Antibody Fv substitutions at a charged helical site

The chemical problem at this site is to cover a helical surface where lysines, an arginine and a glutamate lie beside aliphatic side chains. A binder must compensate for the water it strips from those charges while also fitting the nonpolar surface. The target is 11-beta-hydroxysteroid dehydrogenase-like 2 from Eumeta variegata, possibly a single domain of it.

Target sequence: MSFTNKVVIVTGSSSGIGASTAILFAREGAKVTITGRNVEKLNKVEKEIDKLTGNKPLAIVADISKEDDAIGIVNKTVSHFGKLDVLVNNAGVVSYRGIFDSDYLTEFDRIMSTNLRAAATMTYAAMPHLVTTRAT

Starting Fv: VH: EVQLEQSGAELMKPGASVKISCKATGYNFLKSYMEWIKQRPGHSLEWIGEIFPGNGLTYYNEKVKGKVTFTADASSNTAYMQLSSLTSEDSAVYYCARNERLIFYWGQGTTLTVSS VL: DIELTQSPATLSVTPGDSVSLSCRASQSVIDLLHWYQQKSHESPRLLIKYASQLMSGIPSRFSGSGSGTDFTLSINSVETEDFGVYFCQQGLLDPYTFGGGTKLDIK

In silico complex, binder last:
């Protein structure tokens, strides 16, 4: 499926599945915003997309668990590309706690709250722009 | 036609330095990454790093940190790789390659022999 | 680093045989995997880009398949000019890496 001239944000795209997802969208013609906390890893993904497609993605160093950062990703994307068509909520944190660890439920609550709030914040910020894109 | 012409074979003593050249023709030298690859006899290929001649930015494999330096000369469309403090482990064929959309287009190779 | 493991290390065949060479990646490289042929004292020659796209001028008896972590180079009815070493290379992420090679020999 072609994503020619579609604007796509992929969160957590400095490594792993997120990076691969961003590269796939870019290869299908999308204008991609990539984002993550690690500057060095993000720069490598930016370089590879540029080499592969000849079109530089927008790279944003950000921590989506911080509300202002999450909102900033969307605003910078729309400012740079003029719209937003797709949001891929890939980013999340994990914890390796066993059920017998004394902090198991506390850590579970932290992870769920962080991951859901970040995705909700990103979706909330993106919705006005996704609705506007569909109207055109 | 795209061509990468590398400098000739080198015979060097341990501890010396050597500079291998790669002259590019047939494409815009300043707009493509130039890759460098090492192949020891009987071994697989090993990526050394790259340079973007348009702005001089370089990226090195961590395994060659401090061993290798890349430069490029826009006026002659030539990329260079300098190896320092040579040891017998540096004996190999060295290739330059143009990176086009993550595909490598190779030069003919330069054989380096480091012998006491 | 993304490790590429090729098998078998050596494959001895008679001209006319059909063969398959394997390349496995330690993590997904999507389809950003390329196949090269290298003959003695020559630079690598690109055969197949992006897992399955045959390069111009390469005989149609060569084909590539796979995605993700498992890739195959196939040669239908091997000819004498096909003997040499075959390498896979991943182009997904720096540092770019190569497989150890498969040597295709005359039986």
């Amino acid at each position: 499926m072609s994503f020619t001239n579609k604007v796509v944000i992929v969160t957590g795209s400095s490594s792993g599945i997120g990076a691969s997802t961003a590269i796939l969208f870019a290869r299908e013609g999308a204008k991609v915003t990539i984002t993550g906390r690690n500057v060095e890893k993000l720069n490598k993904v930016e370089k590879e997309i540029d080499k592969l497609t000849g079109n530089k993605p927008l790279a944003i160093v950000a921590d989506i668990s911080k509300e202002d950062d999450a909102i900033g990703i969307v605003n910078k994307t729309v400012s740079h590309f003029g719209k937003l068509d797709v949001l891929v909520n890939n980013a999340g944190v994990v914890s390796y706690r066993g059920i017998f660890d004394s902090d198991y439920l506390t850590e579970f609550d932290r992870i769920m709250s962080t991951n859901l709030r970040a995705a909700a914040t990103m979706t909330y910020a993106a919705m006005p722009h996704l609705v506007t894109t569909r109207a055109t | 036609e795209v061509q990468l012409e590398q400098s000739g074979a080198e015979l060097m003593k341990p501890g010396a330095s050597v500079k291998i050249s790669c002259k590019a023709t047939g494409y815009n030298f300043l707009k493509s990454y130039m890759e460098w690859i090492k192949q020891r006899p009987g071994h697989s290929l090993e990526w050394i790093g790259e340079i973007f001649p348009g702005n001089g930015l370089t990226y090195y494999n961590e395994k060659v940190k401090g061993k290798v330096t890349f430069t490029a000369d826009a006026s002659s469309n030539t990329a260079y790789m300098q190896l320092s403090s040579l040891t017998s482990e540096d004996s190999a064929v060295y290739y330059c390659a143009r990176n086009e959309r993550l595909i490598f287009y190779w030069g003919q190779g330069t054989t380096l022999t480091v012998s006491s | 680093d993304i490790e590429l493991t090729q098998s078998p290390a050596t494959l001895s065949v008679t001209p006319g045989d059909s063969v398959s060479l394997s390349c496995r990646a330690s993590q997904s490289v999507i389809d950003l995997l390329h196949w090269y042929q290298q003959k003695s004292h020559e630079s690598p020659r690109l055969l197949i880009k992006y897992a399955s796209q045959l390069m111009s001028g390469i005989p149609s008896r060569f084909s590539g398949s796979g995605s993700g972590t498992d890739f195959t180079l196939s040669i239908n009815s091997v000819e004498t000019e096909d003997f040499g070493v075959y390498f896979c290379q991943q182009g997904l992420l720096d540092p770019y890496t190569f497989g150890g090679g498969t040597k295709l020999d005359i039986k």

All contacts and outcomes here come from evaluating the interface in computed structures, not from measurement. Binder residues are marked HC (heavy chain) or LC (light chain), and unmarked residues belong to the target. Numbering is sequential along each chain rather than by an antibody scheme.

At the start, HC E35, HC E50 and LC D94 form salt bridges with the lysine cluster of K44, K47 and K51. HC Y33, HC Y59 and HC L102 pack around it, and LC Y96 hydrogen-bonds to E48 and K51. On another helix, LC I30 covers S20, I23 and L24, LC L92 touches I23, and LC D31 pairs with R27. Each mutant is made from, and compared with, the working design, meaning the best one so far.

Mutant 1. LC L93H ranks about level with the working design. The CDR-L3 leucine only grazes V45 and E48, whereas histidine rests against E48 and hydrogen-bonds to it. However, LC Y96 loses its own bond and packing with E48, and LC D94 exchanges packing on K44 for a backbone hydrogen bond to it. Gains and losses appear to cancel, and the substitution is not kept.

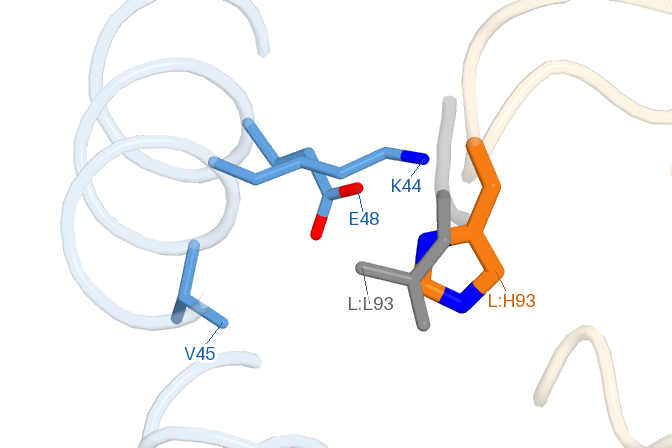
LC L93H beside target K44, V45 and E48, with the old side chain gray, the new one orange and target residues blue. Here and below, any dashes link polar atoms that lie close in one sampled model; some don't hold up in repeat predictions, and the text doesn't count them.

Mutant 2. LC Y96S is strongly disfavored by the calculation. The CDR-L3 tyrosine lies against E48 and hydrogen-bonds to both E48 and K51. Serine retains a hydroxyl but is probably too short to reach either partner. The mutant has no reliable modelled pose, so this explanation rests on the old contacts alone.

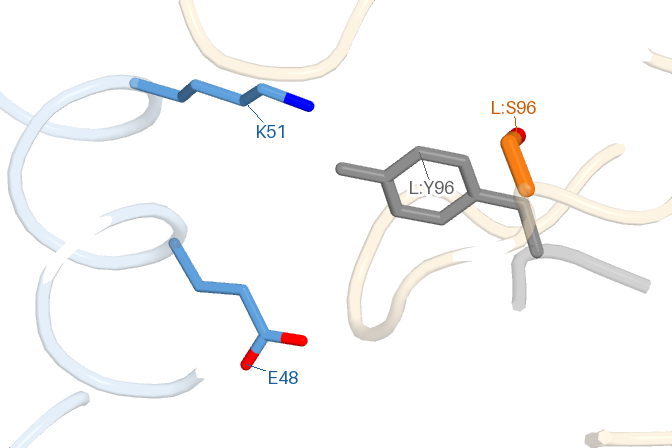
LC Y96S with target E48 and K51.

Mutant 3. HC Y33F + LC L32K + LC D94N ranks far lower, and its placement on the target is uncertain. Asparagine removes the charge that LC D94 offers to K44 and K47. Lysine adds a positive charge where LC L32 brushes I23, R27 and L52, while phenylalanine removes the hydroxyl from the ring covering K47 and K51. The charge changes plausibly suit this basic surface poorly, but their effects are not isolated.

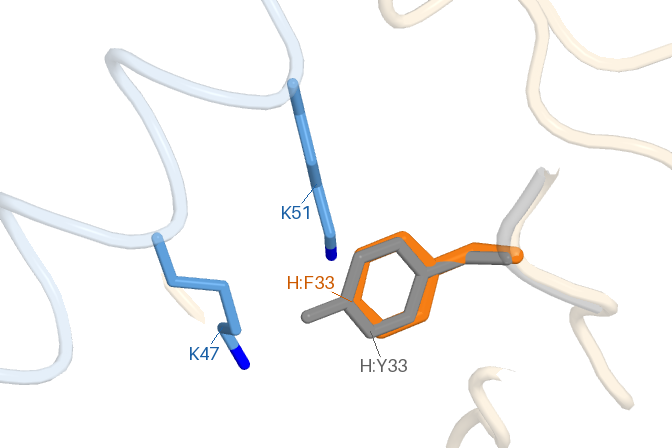
HC Y33F, laid onto the earlier design's pose, with target K47 and K51.

Mutant 4. HC Y33V + LC L92Y + LC L93H underperforms badly in silico. Valine offers K47 and K51 much less surface than the CDR-H1 ring does, and tyrosine brings a larger, hydroxyl-bearing group to the position facing I23. No dependable pose emerges. Since LC L93H alone is about neutral, suspicion falls on the other substitutions or on the combination.

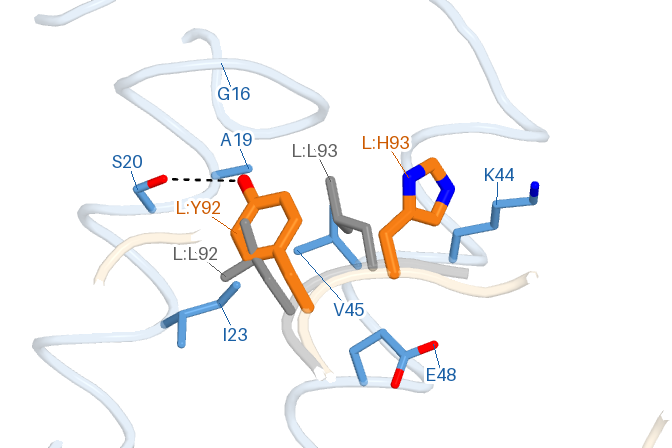
LC L92Y + LC L93H with target G16, A19, S20, I23, K44, V45 and E48.

Mutant 5. HC Y59R is predicted to be harmful. The CDR-H2 tyrosine lies along K47, and arginine replaces that packing with a positive charge close to the lysine's own. Repulsion is the likely cost.

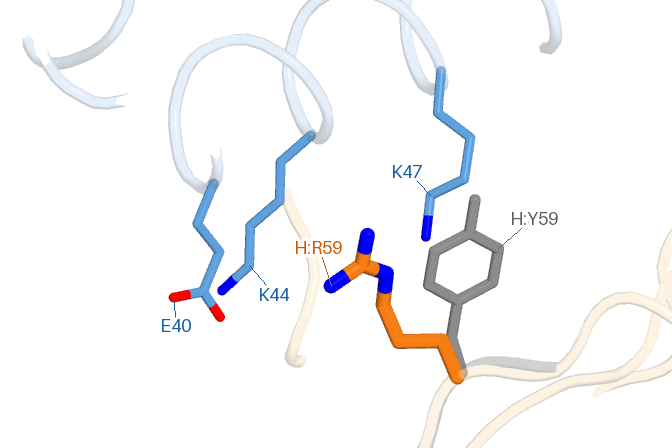
HC Y59R with target E40, K44 and K47.

Mutant 6. With LC D94H, the design ranks far lower. The CDR-L3 aspartate packs against K44 and forms salt bridges with K44 and K47, which a mostly neutral histidine is unlikely to reproduce. This single change leaves the Fv without a trustworthy pose, suggesting that the carboxylate anchors the loop.

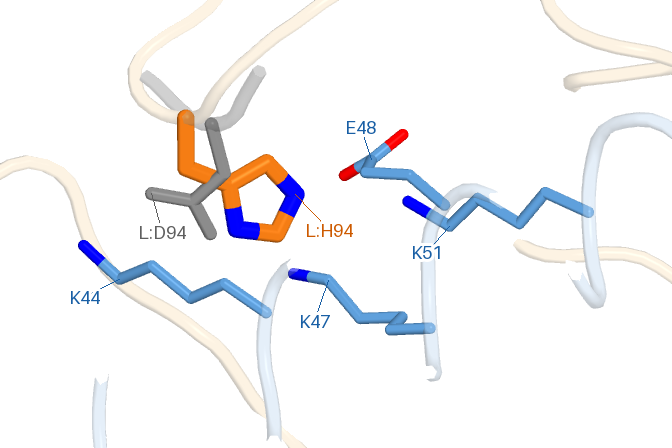
LC D94H, laid onto the earlier design's pose, with target K44, K47, E48 and K51.

Mutant 7. HC Y59G is predicted to be harmless, though no improvement, so tyrosine stays. Glycine gives up the contact with K47, and LC Y50 also stops packing against R27. Compared with mutant 5, this suggests that the ring at HC 59 is dispensable and that arginine's penalty comes from what it adds.

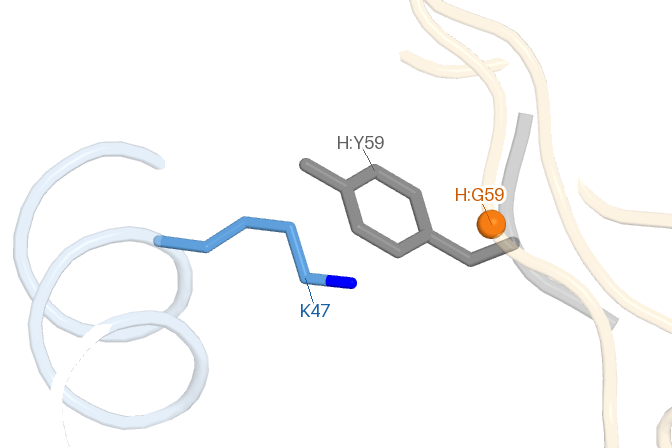
HC Y59G with target K47.

Mutant 8. LC D94L is heavily disfavored by the calculation. Leucine is branched much like aspartate but cannot form the salt bridges to K44 and K47, and again no reliable pose is found. Histidine and leucine faring alike points to the missing negative charge as the common cause.

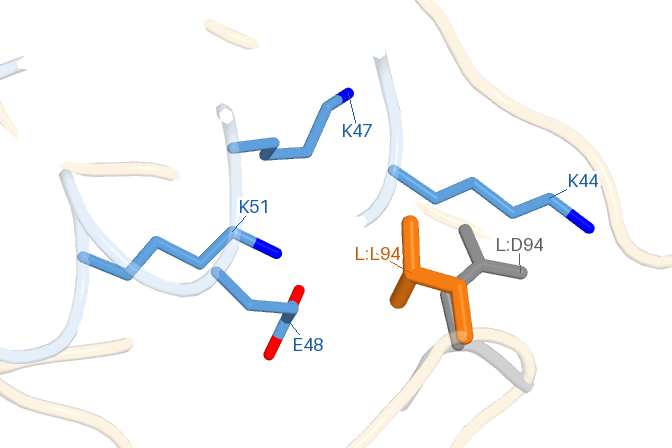
LC D94L with target K44, K47, E48 and K51.

Mutant 9. HC N99D outperforms the working design in silico. The CDR-H3 asparagine hardly reaches K51, whereas aspartate packs against it and forms a salt bridge. The two side chains are nearly the same size, so the gain probably comes from charge pairing. HC N99D is carried forward.

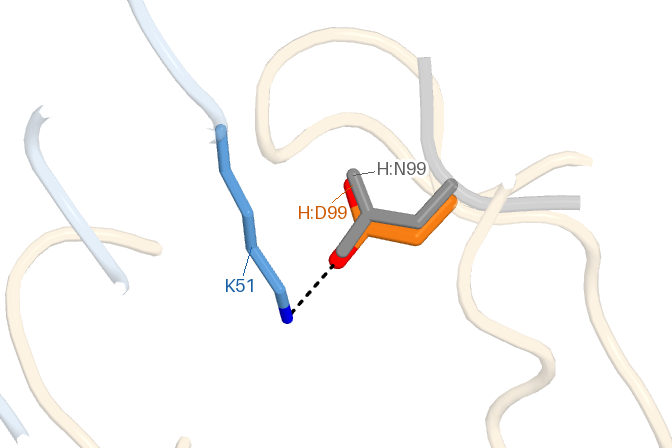
HC N99D with target K51.

Mutant 10. HC E50V + HC D99N + LC Y96I ranks far below the new working design. It removes the CDR-H2 salt bridges to K47 and K51, undoes the CDR-H3 bridge to K51, and deletes the hydroxyl bonded to E48 and K51. The Fv can no longer be placed with confidence. Loss of polar partners around K51 is a reasonable explanation, although the blame cannot be divided.

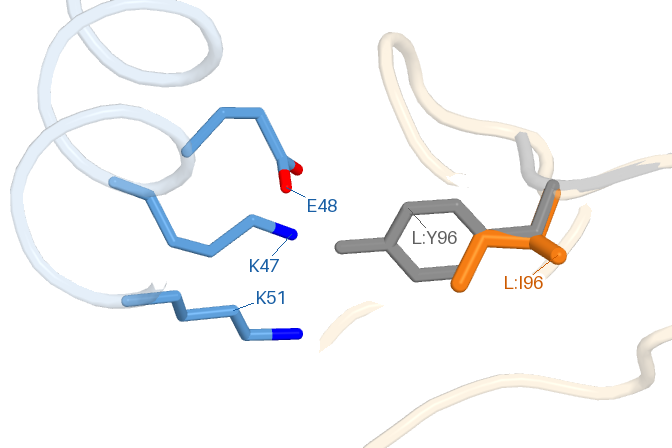
LC Y96I, laid onto the earlier design's pose, with target K47, E48 and K51.

Mutant 11. HC Y33W leaves the ranking essentially unchanged. Tryptophan lies across K47 and K51 just as tyrosine does. Either ring seems to provide an adequate face for the lysines' methylene chains, and the working design retains tyrosine at this step.

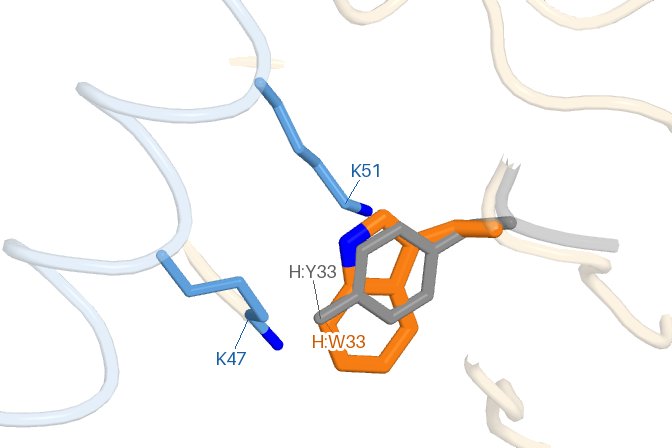
HC Y33W with target K47 and K51.

Mutant 12. LC L92F is favored by the calculation and joins the working design. Both side chains contact I23 from CDR-L3, but in the mutant LC Y50 also packs against L52, and LC L93 against K44. The larger nonpolar ring may seat the light chain more snugly, with part of the benefit arising at other positions.

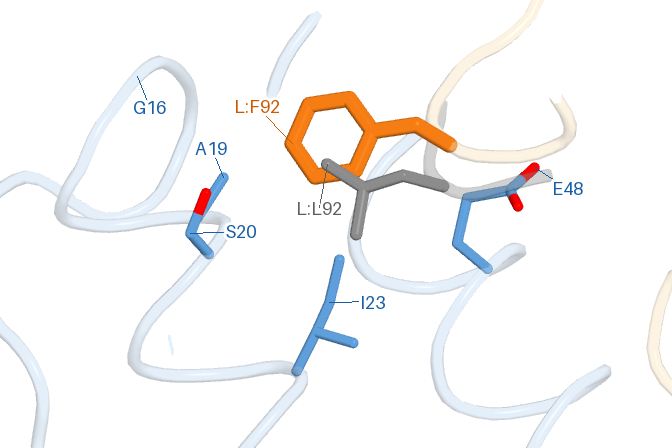
LC L92F with target G16, A19, S20, I23 and E48.

Mutant 13. HC Y33W + HC E35W + LC G91I ranks higher, and all three substitutions are carried forward. HC W33 maintains the packing on K47 and K51, while HC W35 gives up a salt bridge to K51 for a glancing contact. LC I91, like the glycine before it, scarcely meets E48, and LC Y96 loses its packing there. These contacts do not explain the gain. HC Y33W alone is neutral in mutant 11, and the other two are never isolated, so none can take the credit.

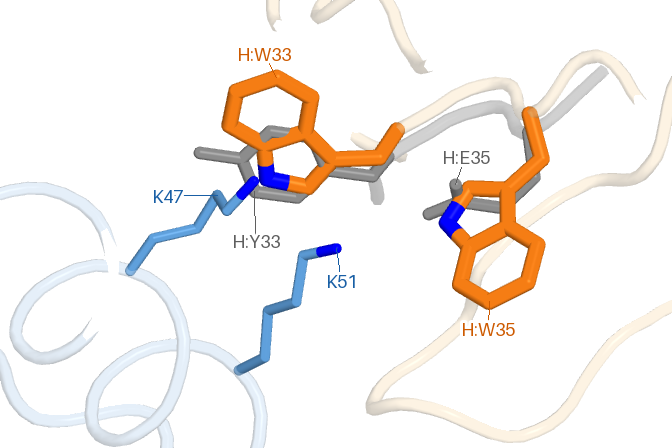
HC Y33W + HC E35W with target K47 and K51.

Mutant 14. LC I30S + LC D31Y + LC I91Y underperforms by a wide margin in silico. In CDR-L1, serine abandons the packing on S20, I23 and L24 and only skims L24 and R27, while LC Y31 leans on R27 in place of a salt bridge. LC Y91 reaches L52, but HC L102 loses its packing with K51 and L52. A new hydrogen bond from HC R101 to the K51 backbone and restored packing of LC Y96 on E48 evidently do not compensate. Lost nonpolar cover and lost charge pairing may both contribute.

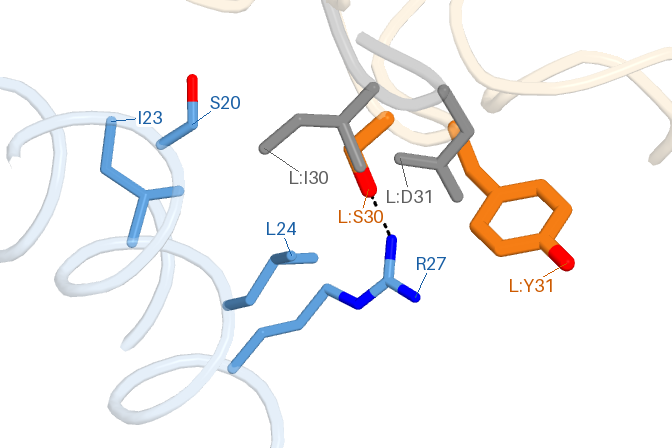
LC I30S + LC D31Y with target S20, I23, L24 and R27.

Mutant 15. LC Y50I + LC D94T + LC Y96N is predicted to be very harmful. It replaces the CDR-L2 ring resting on L52, the carboxylate paired with K44 and K47, and the tyrosine bonded to E48, and no credible pose remains. This agrees with the single substitutions at LC 94 and LC 96, but says little about LC 50 itself.

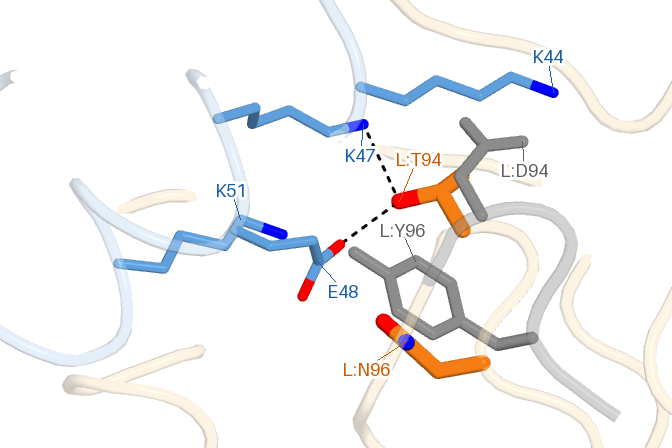
LC D94T + LC Y96N with target K44, K47, E48 and K51.

The best design overall is mutant 13, which carries HC Y33W + HC E35W + HC N99D + LC G91I + LC L92F. It ranks far above the start, and its interface is predicted with confidence.

Final Fv: VH: EVQLEQSGAELMKPGASVKISCKATGYNFLKSWMWWIKQRPGHSLEWIGEIFPGNGLTYYNEKVKGKVTFTADASSNTAYMQLSSLTSEDSAVYYCARDERLIFYWGQGTTLTVSS VL: DIELTQSPATLSVTPGDSVSLSCRASQSVIDLLHWYQQKSHESPRLLIKYASQLMSGIPSRFSGSGSGTDFTLSINSVETEDFGVYFCQQIFLDPYTFGGGTKLDIK

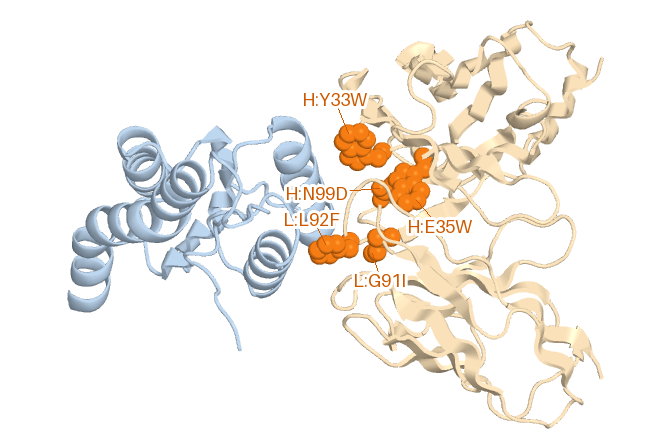
The whole final complex, with the target pale blue, the binder pale orange and side chains that differ from the start as orange spheres.

Against this target, the predictions favor well-placed carboxylates facing the lysine cluster. The clearest cases are aspartate at LC 94, for K44 and K47, and aspartate at HC 99, for K51. HC E50 and LC D31 also hold salt bridges in the final model, though they are changed only in combinations. Not every acid is required, since HC E35 is replaced in the best design.

Around these charges, the predictions favor tyrosine at LC 96 to reach E48, tyrosine or tryptophan at HC 33 over K47 and K51, and phenylalanine at LC 92, which finally covers A19, S20 and I23. The modelled nonpolar rim also includes LC I30 on S20, I23 and L24, and HC L102, LC L32 and LC Y50 around L52, although their individual importance is untested. The changes to avoid are neutralizing LC 94, shortening LC 96, placing a positive charge at HC 59 beside K47, and probably stripping CDR-L1 of its nonpolar and acidic contacts together.